Q: An arginine on one of the target's helices meets side chains from all three of this nanobody's CDR loops. The target is a DUF5615 family PIN-like protein from a Flavobacteriales bacterium.

Target: MSFLIDHNLSPRLVDHLGDRYPGTVHTRDLGFERSPDMEVWRHAAAQGHHILTKDTDFEQLSMLHGAPPKVVWLRVGNASTQAVITLLDRHQQEIADLLEDEERSLLALSY

Starting nanobody: QVQLVESGGGLVQAGGSLRLSCAASRSVSRIYTMGWYRQAPGKQRELVADIFGNGMTYYADSVKGRFTIARDNAKNTAYLQMNSLKPEDTAVYYCNALIRDGGIVELWGQGTQVTVSS

The two are predicted to dock like this:
């Protein structure tokens, strides 16, 4: 299982998440930075990515359509990349629980 | 192996209608989505319409109000009703499905030519 990291988050998260989630990519790596959200959504589902985002648009798509893909929604403001890494590390088990639960589609994380 | 069986397509005049069909060759534990992509000559392939397991739908802006996707869950079949066809709709239409078959598996149909003449 891997992540697709939305354009509003640093591409440097690929390195951090890639160790635990091999195949993690950023929307920049795919040329999707300007693509409609549904095309990004569909691509993530097809490639077995789960979406990491700060954007409410993907939370809304998750509520309407369910998984796949699963969505990890970061309710953080203009957080540094290091703050995001710390948040993700703190919630490793919650993320793992989301990914293993076939009935869950969305996890919201905040400080 | 699960396969997608496509039917429909062909040549119609502008303003006409066509109905595409796409069926999974056998039942699977879950179908997450079924839908159509299209690719016109010299263009990138684009998602046209999708229907999700919960019945929700997606349409590209270029086809909203003209195309309707529906699914017959008992037959594992999706249908794309294409009304008010325009020459710009001319493309090869590919059925696509995401299913659960040991994991998430993406399936593609062979493609169906749709040609809309003036």

How do they fit together?

A: That arginine is R42, numbering each chain sequentially rather than by an antibody scheme. The binder's D50 forms a salt bridge with it, while T33 and N96 supply hydrogen bonds. Nearby, CDR2 rests against target M38 and H65. All structures and binding effects here are predictions, not measurements, and may be mistaken.

Q: Each step edits the parent sequence, the best binder so far. Does binding survive T33S, at that CDR1 partner of target R42?

A: Yes, predicted binding is about the same, and the parent sequence stays. Serine keeps the hydroxyl, but the pose is too uncertain to show whether the hydrogen bond remains.

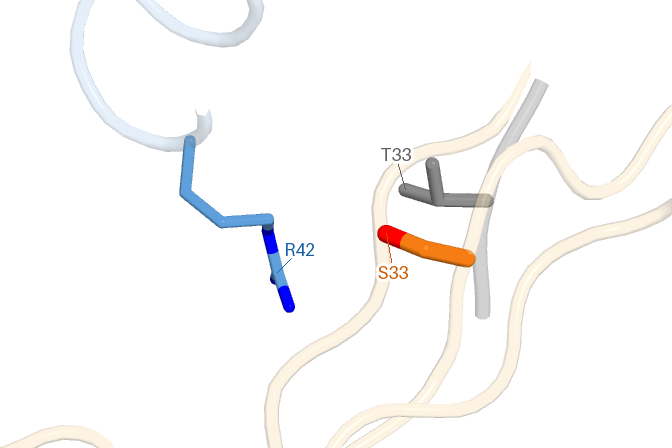
T33S beside target R42, with the old side chain gray, the new one orange and the target blue. In every panel, a dashed line is a polar contact in that particular model; the discussion ignores those that don't recur across predictions.

Q: T33A removes that hydroxyl, and M56I changes a CDR2 residue lying against target H65. Should we expect the pair to improve the binder?

A: Yes, a large improvement is expected, and both are kept. A33 packs against target R42, and I56 reaches target L64 as well as H65. Binder L47 gains contact with target M38 and a backbone hydrogen bond to E39. Better packing may outweigh two apparent costs: binder R100 loses its salt bridge to target E102, and binder E46 approaches the like-charged target E39. Neither edit can take sole credit.

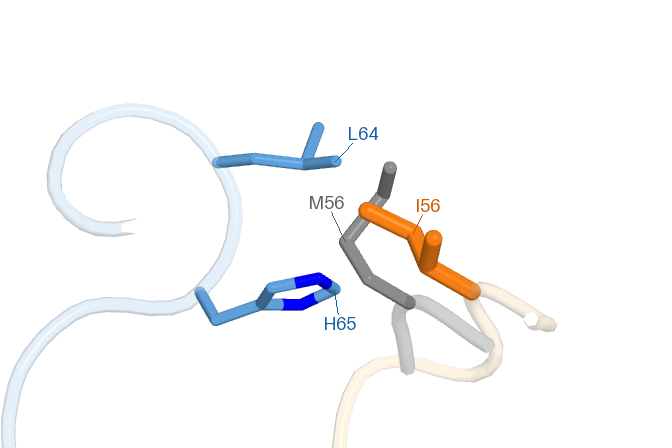
M56I beside target L64 and H65.

Q: Y32 in CDR1 rests on target P68, and F52 in CDR2 on M38 and H65. Is Y32Q with F52Y bad news?

A: Yes, very bad news for predicted binding. No reliable pose emerges, so it is unclear whether losing one ring or adding a hydroxyl to the other matters more.

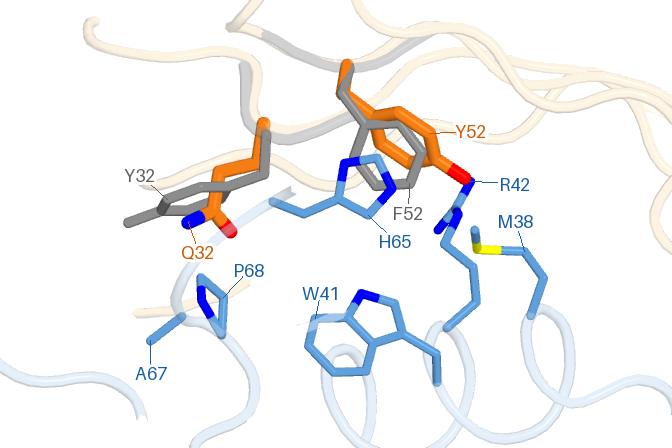
Y32Q and F52Y overlaid on the parent pose, near target M38, H65 and P68.

Q: A33 touches target R42. Does binding survive A33G together with F52L, which removes the ring against target M38 and H65?

A: No, it is predicted to weaken. The binder adopts another pose, with L52 against target P11 and R12, and G33 grazing R12. Trimming both side chains may leave too little to hold the original arrangement.

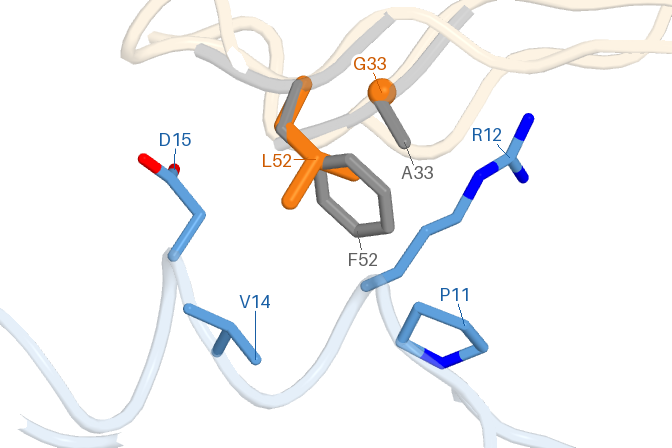
A33G and F52L near target P11 and R12, with the parent overlaid on the variant's pose.

Q: V28 in CDR1 has no lasting target contact, while I56 touches target L64 and H65. Should V28I with I56L improve things?

A: Yes, improvement is expected, and both enter the parent sequence. I28 still lacks a steady partner, L56 keeps the same neighbours, and binder E46 no longer sits close to target E39. Leucine's different branching may fit better, though the edits are not separated.

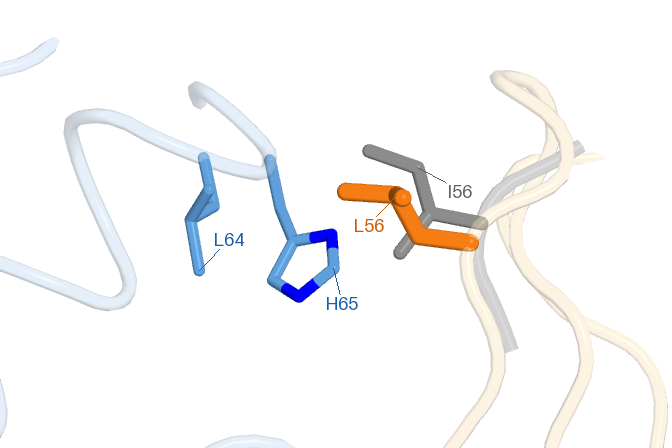
I56L beside target L64 and H65.

Q: In CDR3, N96 hydrogen-bonds to target R42, and L98 lies against the same helix at A46. Is N96A with L98D bad news?

A: Yes, predicted binding falls sharply, with no dependable pose. Alanine cannot make the side-chain hydrogen bond, and aspartate puts charge against a nonpolar patch. Either could be costly.

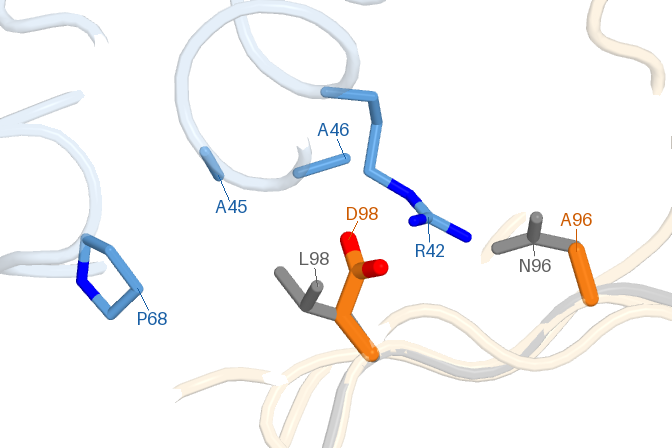
N96A and L98D overlaid on the parent pose, near target R42, A45 and A46.

Q: Y58 in CDR2 contacts target M38, and E106 in CDR3 contacts A46. Does binding survive Y58F with E106W?

A: No, it weakens greatly in the prediction, and the binder's placement becomes uncertain. The missing hydroxyl or tryptophan's bulk might be responsible.

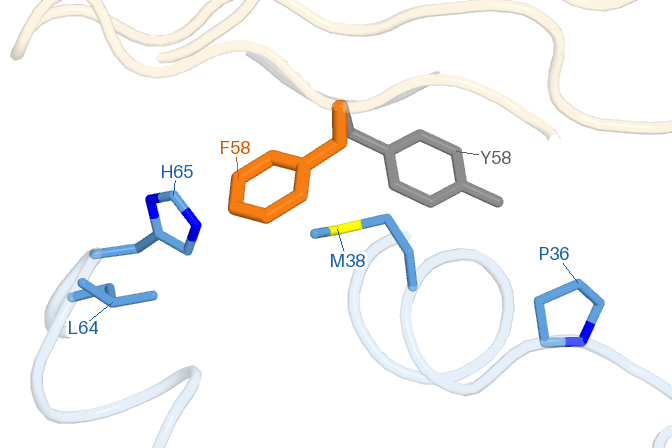
Y58F overlaid on the parent pose, near target P36 and M38.

Q: Y32 sits on target P68, and L56 on L64 and H65. Should we expect a gain from Y32F with L56F?

A: No, expect a steep decline. Both new rings keep the same partners, so the contacts do not explain it. Position 56 may have limited room, or the Y32 hydroxyl may matter.

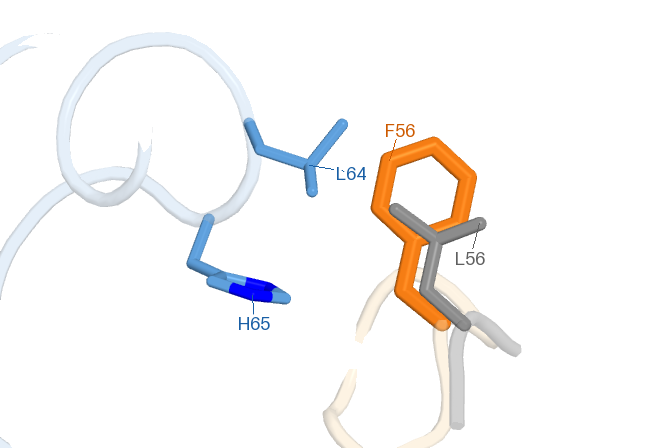
L56F beside target L64 and H65.

Q: Is it bad news to combine F52Y, against target M38 and H65, with N96S, which shortens a hydrogen-bond partner of target R42?

A: Yes, modelled binding is far poorer, without a trustworthy pose. Serine may fall short of the arginine, although F52Y has now appeared in two large declines.

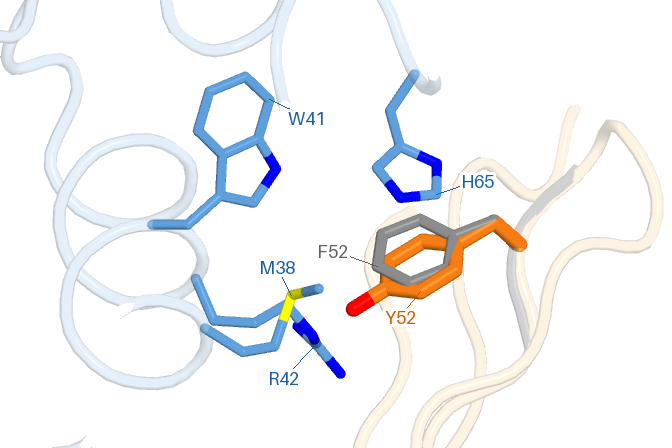
F52Y overlaid on the parent pose, near target M38, W41, R42 and H65.

Q: N54 in CDR2 hydrogen-bonds to the backbone of target L64. Does binding survive N54G alongside F52Y at the M38 and H65 patch?

A: No, a large loss is predicted, and the pose is unresolved. Glycine removes the bonding side chain and may loosen the loop, but its effect cannot be separated from tyrosine's.

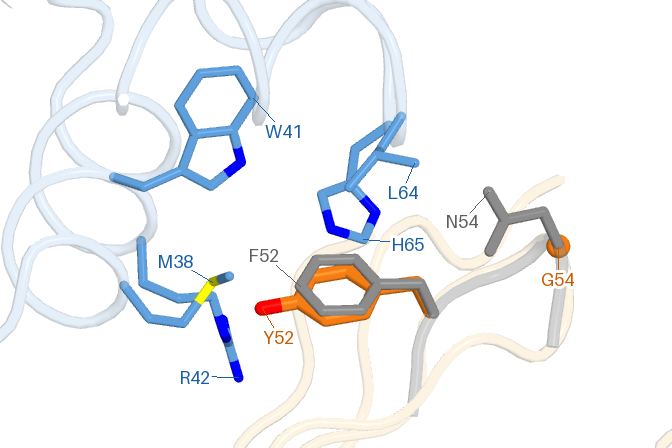
F52Y and N54G near target M38, L64 and H65.

Q: F52W enlarges the ring on target M38 and H65, while E106V shortens the side chain on A46. Should the binder improve?

A: No, expect it to fare much worse. No convincing pose is found. Tryptophan may be too large for this spot, though valine could also contribute.

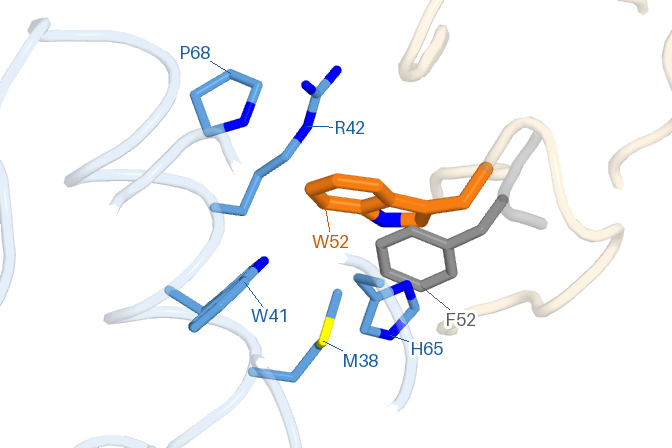
F52W near target M38, W41 and H65.

Q: Is A33F, where alanine meets target R42, bad news when paired with F52Y beside M38 and H65?

A: Yes, computed binding drops heavily, with no clear placement. A ring in place of a methyl could crowd the arginine, on top of any cost from tyrosine.

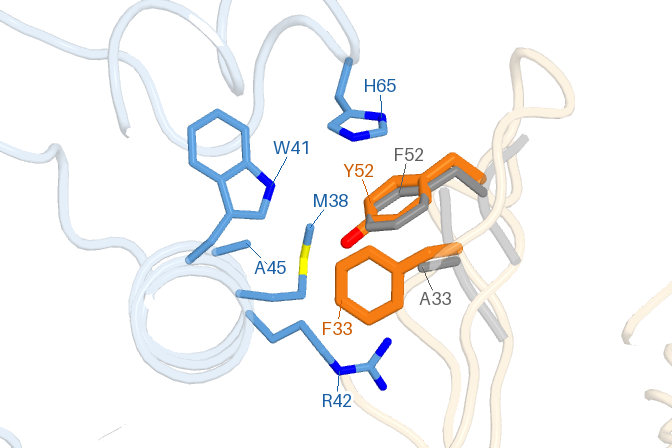
A33F and F52Y near target M38, R42 and H65.

Q: R30 in CDR1 makes no consistent target contact. Does binding survive R30N intact?

A: Yes, and it is predicted to improve, so R30N joins the parent sequence. N30 has no steady contact either, but binder Y32 gains hydrogen bonds to target W41 and the P68 backbone, plus packing against A45. Binder A33 loses its contact with target R42. The edit probably acts indirectly, letting CDR1 settle differently.

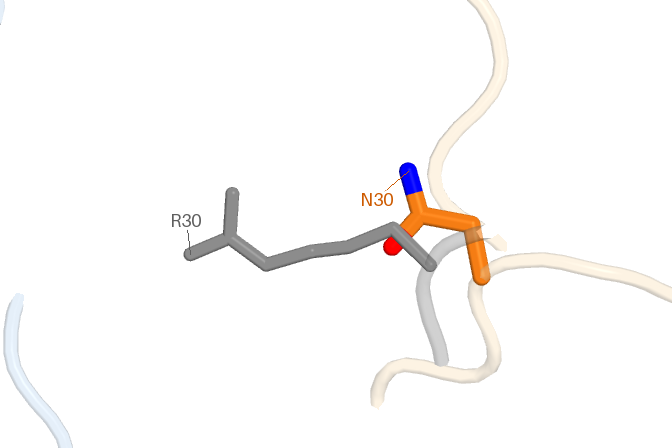
R30N on the binder, with no target residue near enough to draw.

Q: M34 in CDR1 only brushes target R42, whereas D50 packs against it and pairs with its charge. Should we expect M34E with D50Y to help?

A: No, expect a decline. E34 finds no steady partner. Binder Y50 and Y37 both pack against and hydrogen-bond to R42, and binder I104 gains contact with target A46. However, the salt bridge goes, as do binder N96's bond to R42, Q44's bond to the target G31 backbone and L47's packing on target M38. Neutral contacts may be a poor substitute for the charge pair, and E34 may also disturb the fold at a usually buried position.

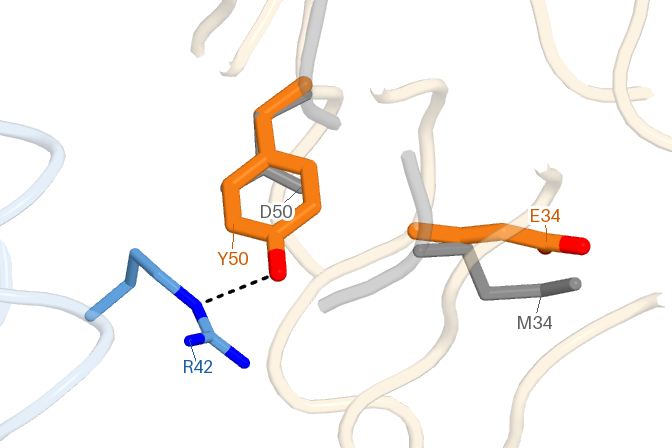
M34E and D50Y near target R42.

Q: Is F52Y alone bad news, at the contact with target M38 and H65?

A: Yes, predicted binding is far worse, and no pose is reliable. This isolates the added hydroxyl, which probably lacks room or a bonding partner. It could account for the earlier declines involving F52Y, so those steps say little about the accompanying edits.

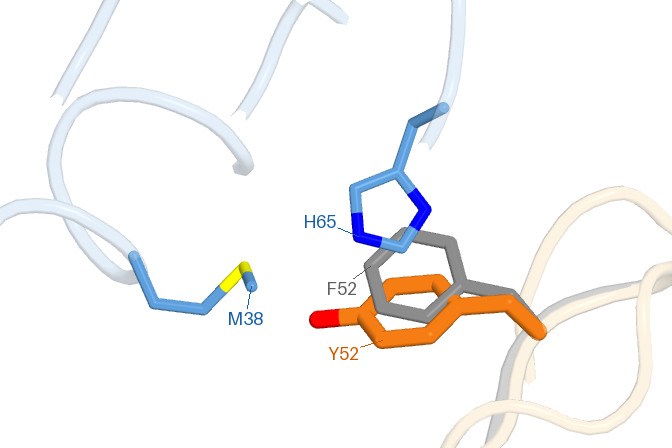
F52Y overlaid on the parent pose, beside target M38 and H65.

Q: G35 in CDR1 just grazes target R42. Does binding survive G35H with F52N, replacing the ring on M38 and H65?

A: No, it is expected to weaken severely, and the pose is uncertain. Asparagine gives up a broad nonpolar face, while histidine may crowd the arginine.

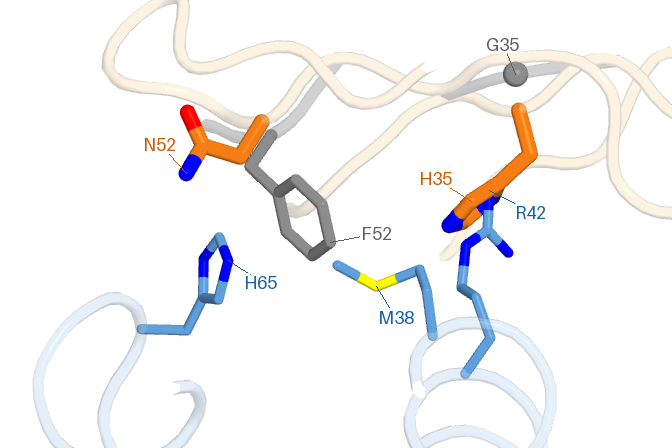
G35H and F52N overlaid on the parent pose, near target M38, R42 and H65.

Q: D50 holds the salt bridge to target R42, and L98 lies against R42 and A46. Should D50Y with L98I improve the binder?

A: No, expect a large decline, with no well-defined pose. Both steps containing D50Y lose ground, consistent with a need for the charge, but neither isolates it. Isoleucine's branching may also fit the helix less well.

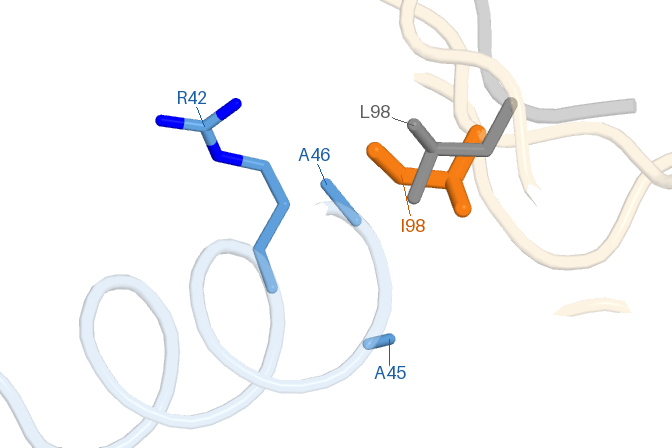
L98I near target R42, A45 and A46.

Q: Which design comes out best overall?

A: The one carrying V28I, R30N, T33A and M56L, the last reached by way of isoleucine. Its predicted binding is far better than the starting design's, and its interface is modelled with confidence.

Final sequence: QVQLVESGGGLVQAGGSLRLSCAASRSISNIYAMGWYRQAPGKQRELVADIFGNGLTYYADSVKGRFTIARDNAKNTAYLQMNSLKPEDTAVYYCNALIRDGGIVELWGQGTQVTVSS

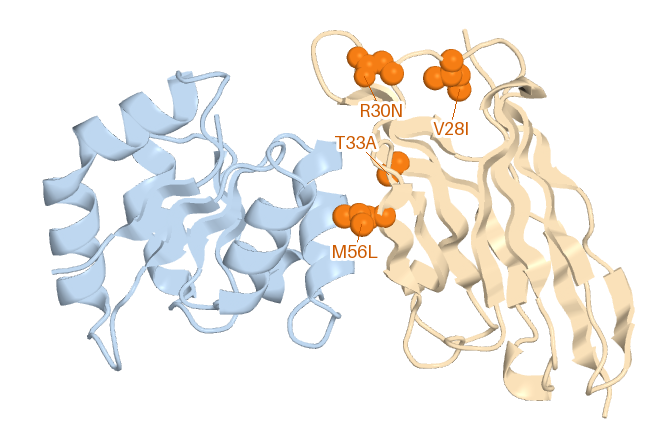
The final complex, with the target pale blue, the binder pale orange and side chains that differ from the start as orange spheres.

Q: What does this target want from a binder?

A: The predictions favor surrounding target R42 with an acid at binder position 50, a hydrogen-bonding amide at 96 and leucine at 98, with a small alanine nearby at 33. On the target's M38, L64 and H65 surface, they favor phenylalanine at 52 and a branched aliphatic residue at 56, supported by binder N54, Y58 and framework L47. Tyrosine at 32 supplies both packing and hydrogen bonds around target W41, A45 and P68, apparently helped by asparagine at 30.

The clearest thing to avoid is tyrosine at 52. The predictions also disfavor other replacements there, bulky rings at 33, 35, 56 or 106, charge at 34 or 98, and loss of the D50 salt bridge, though those warnings rest on paired edits.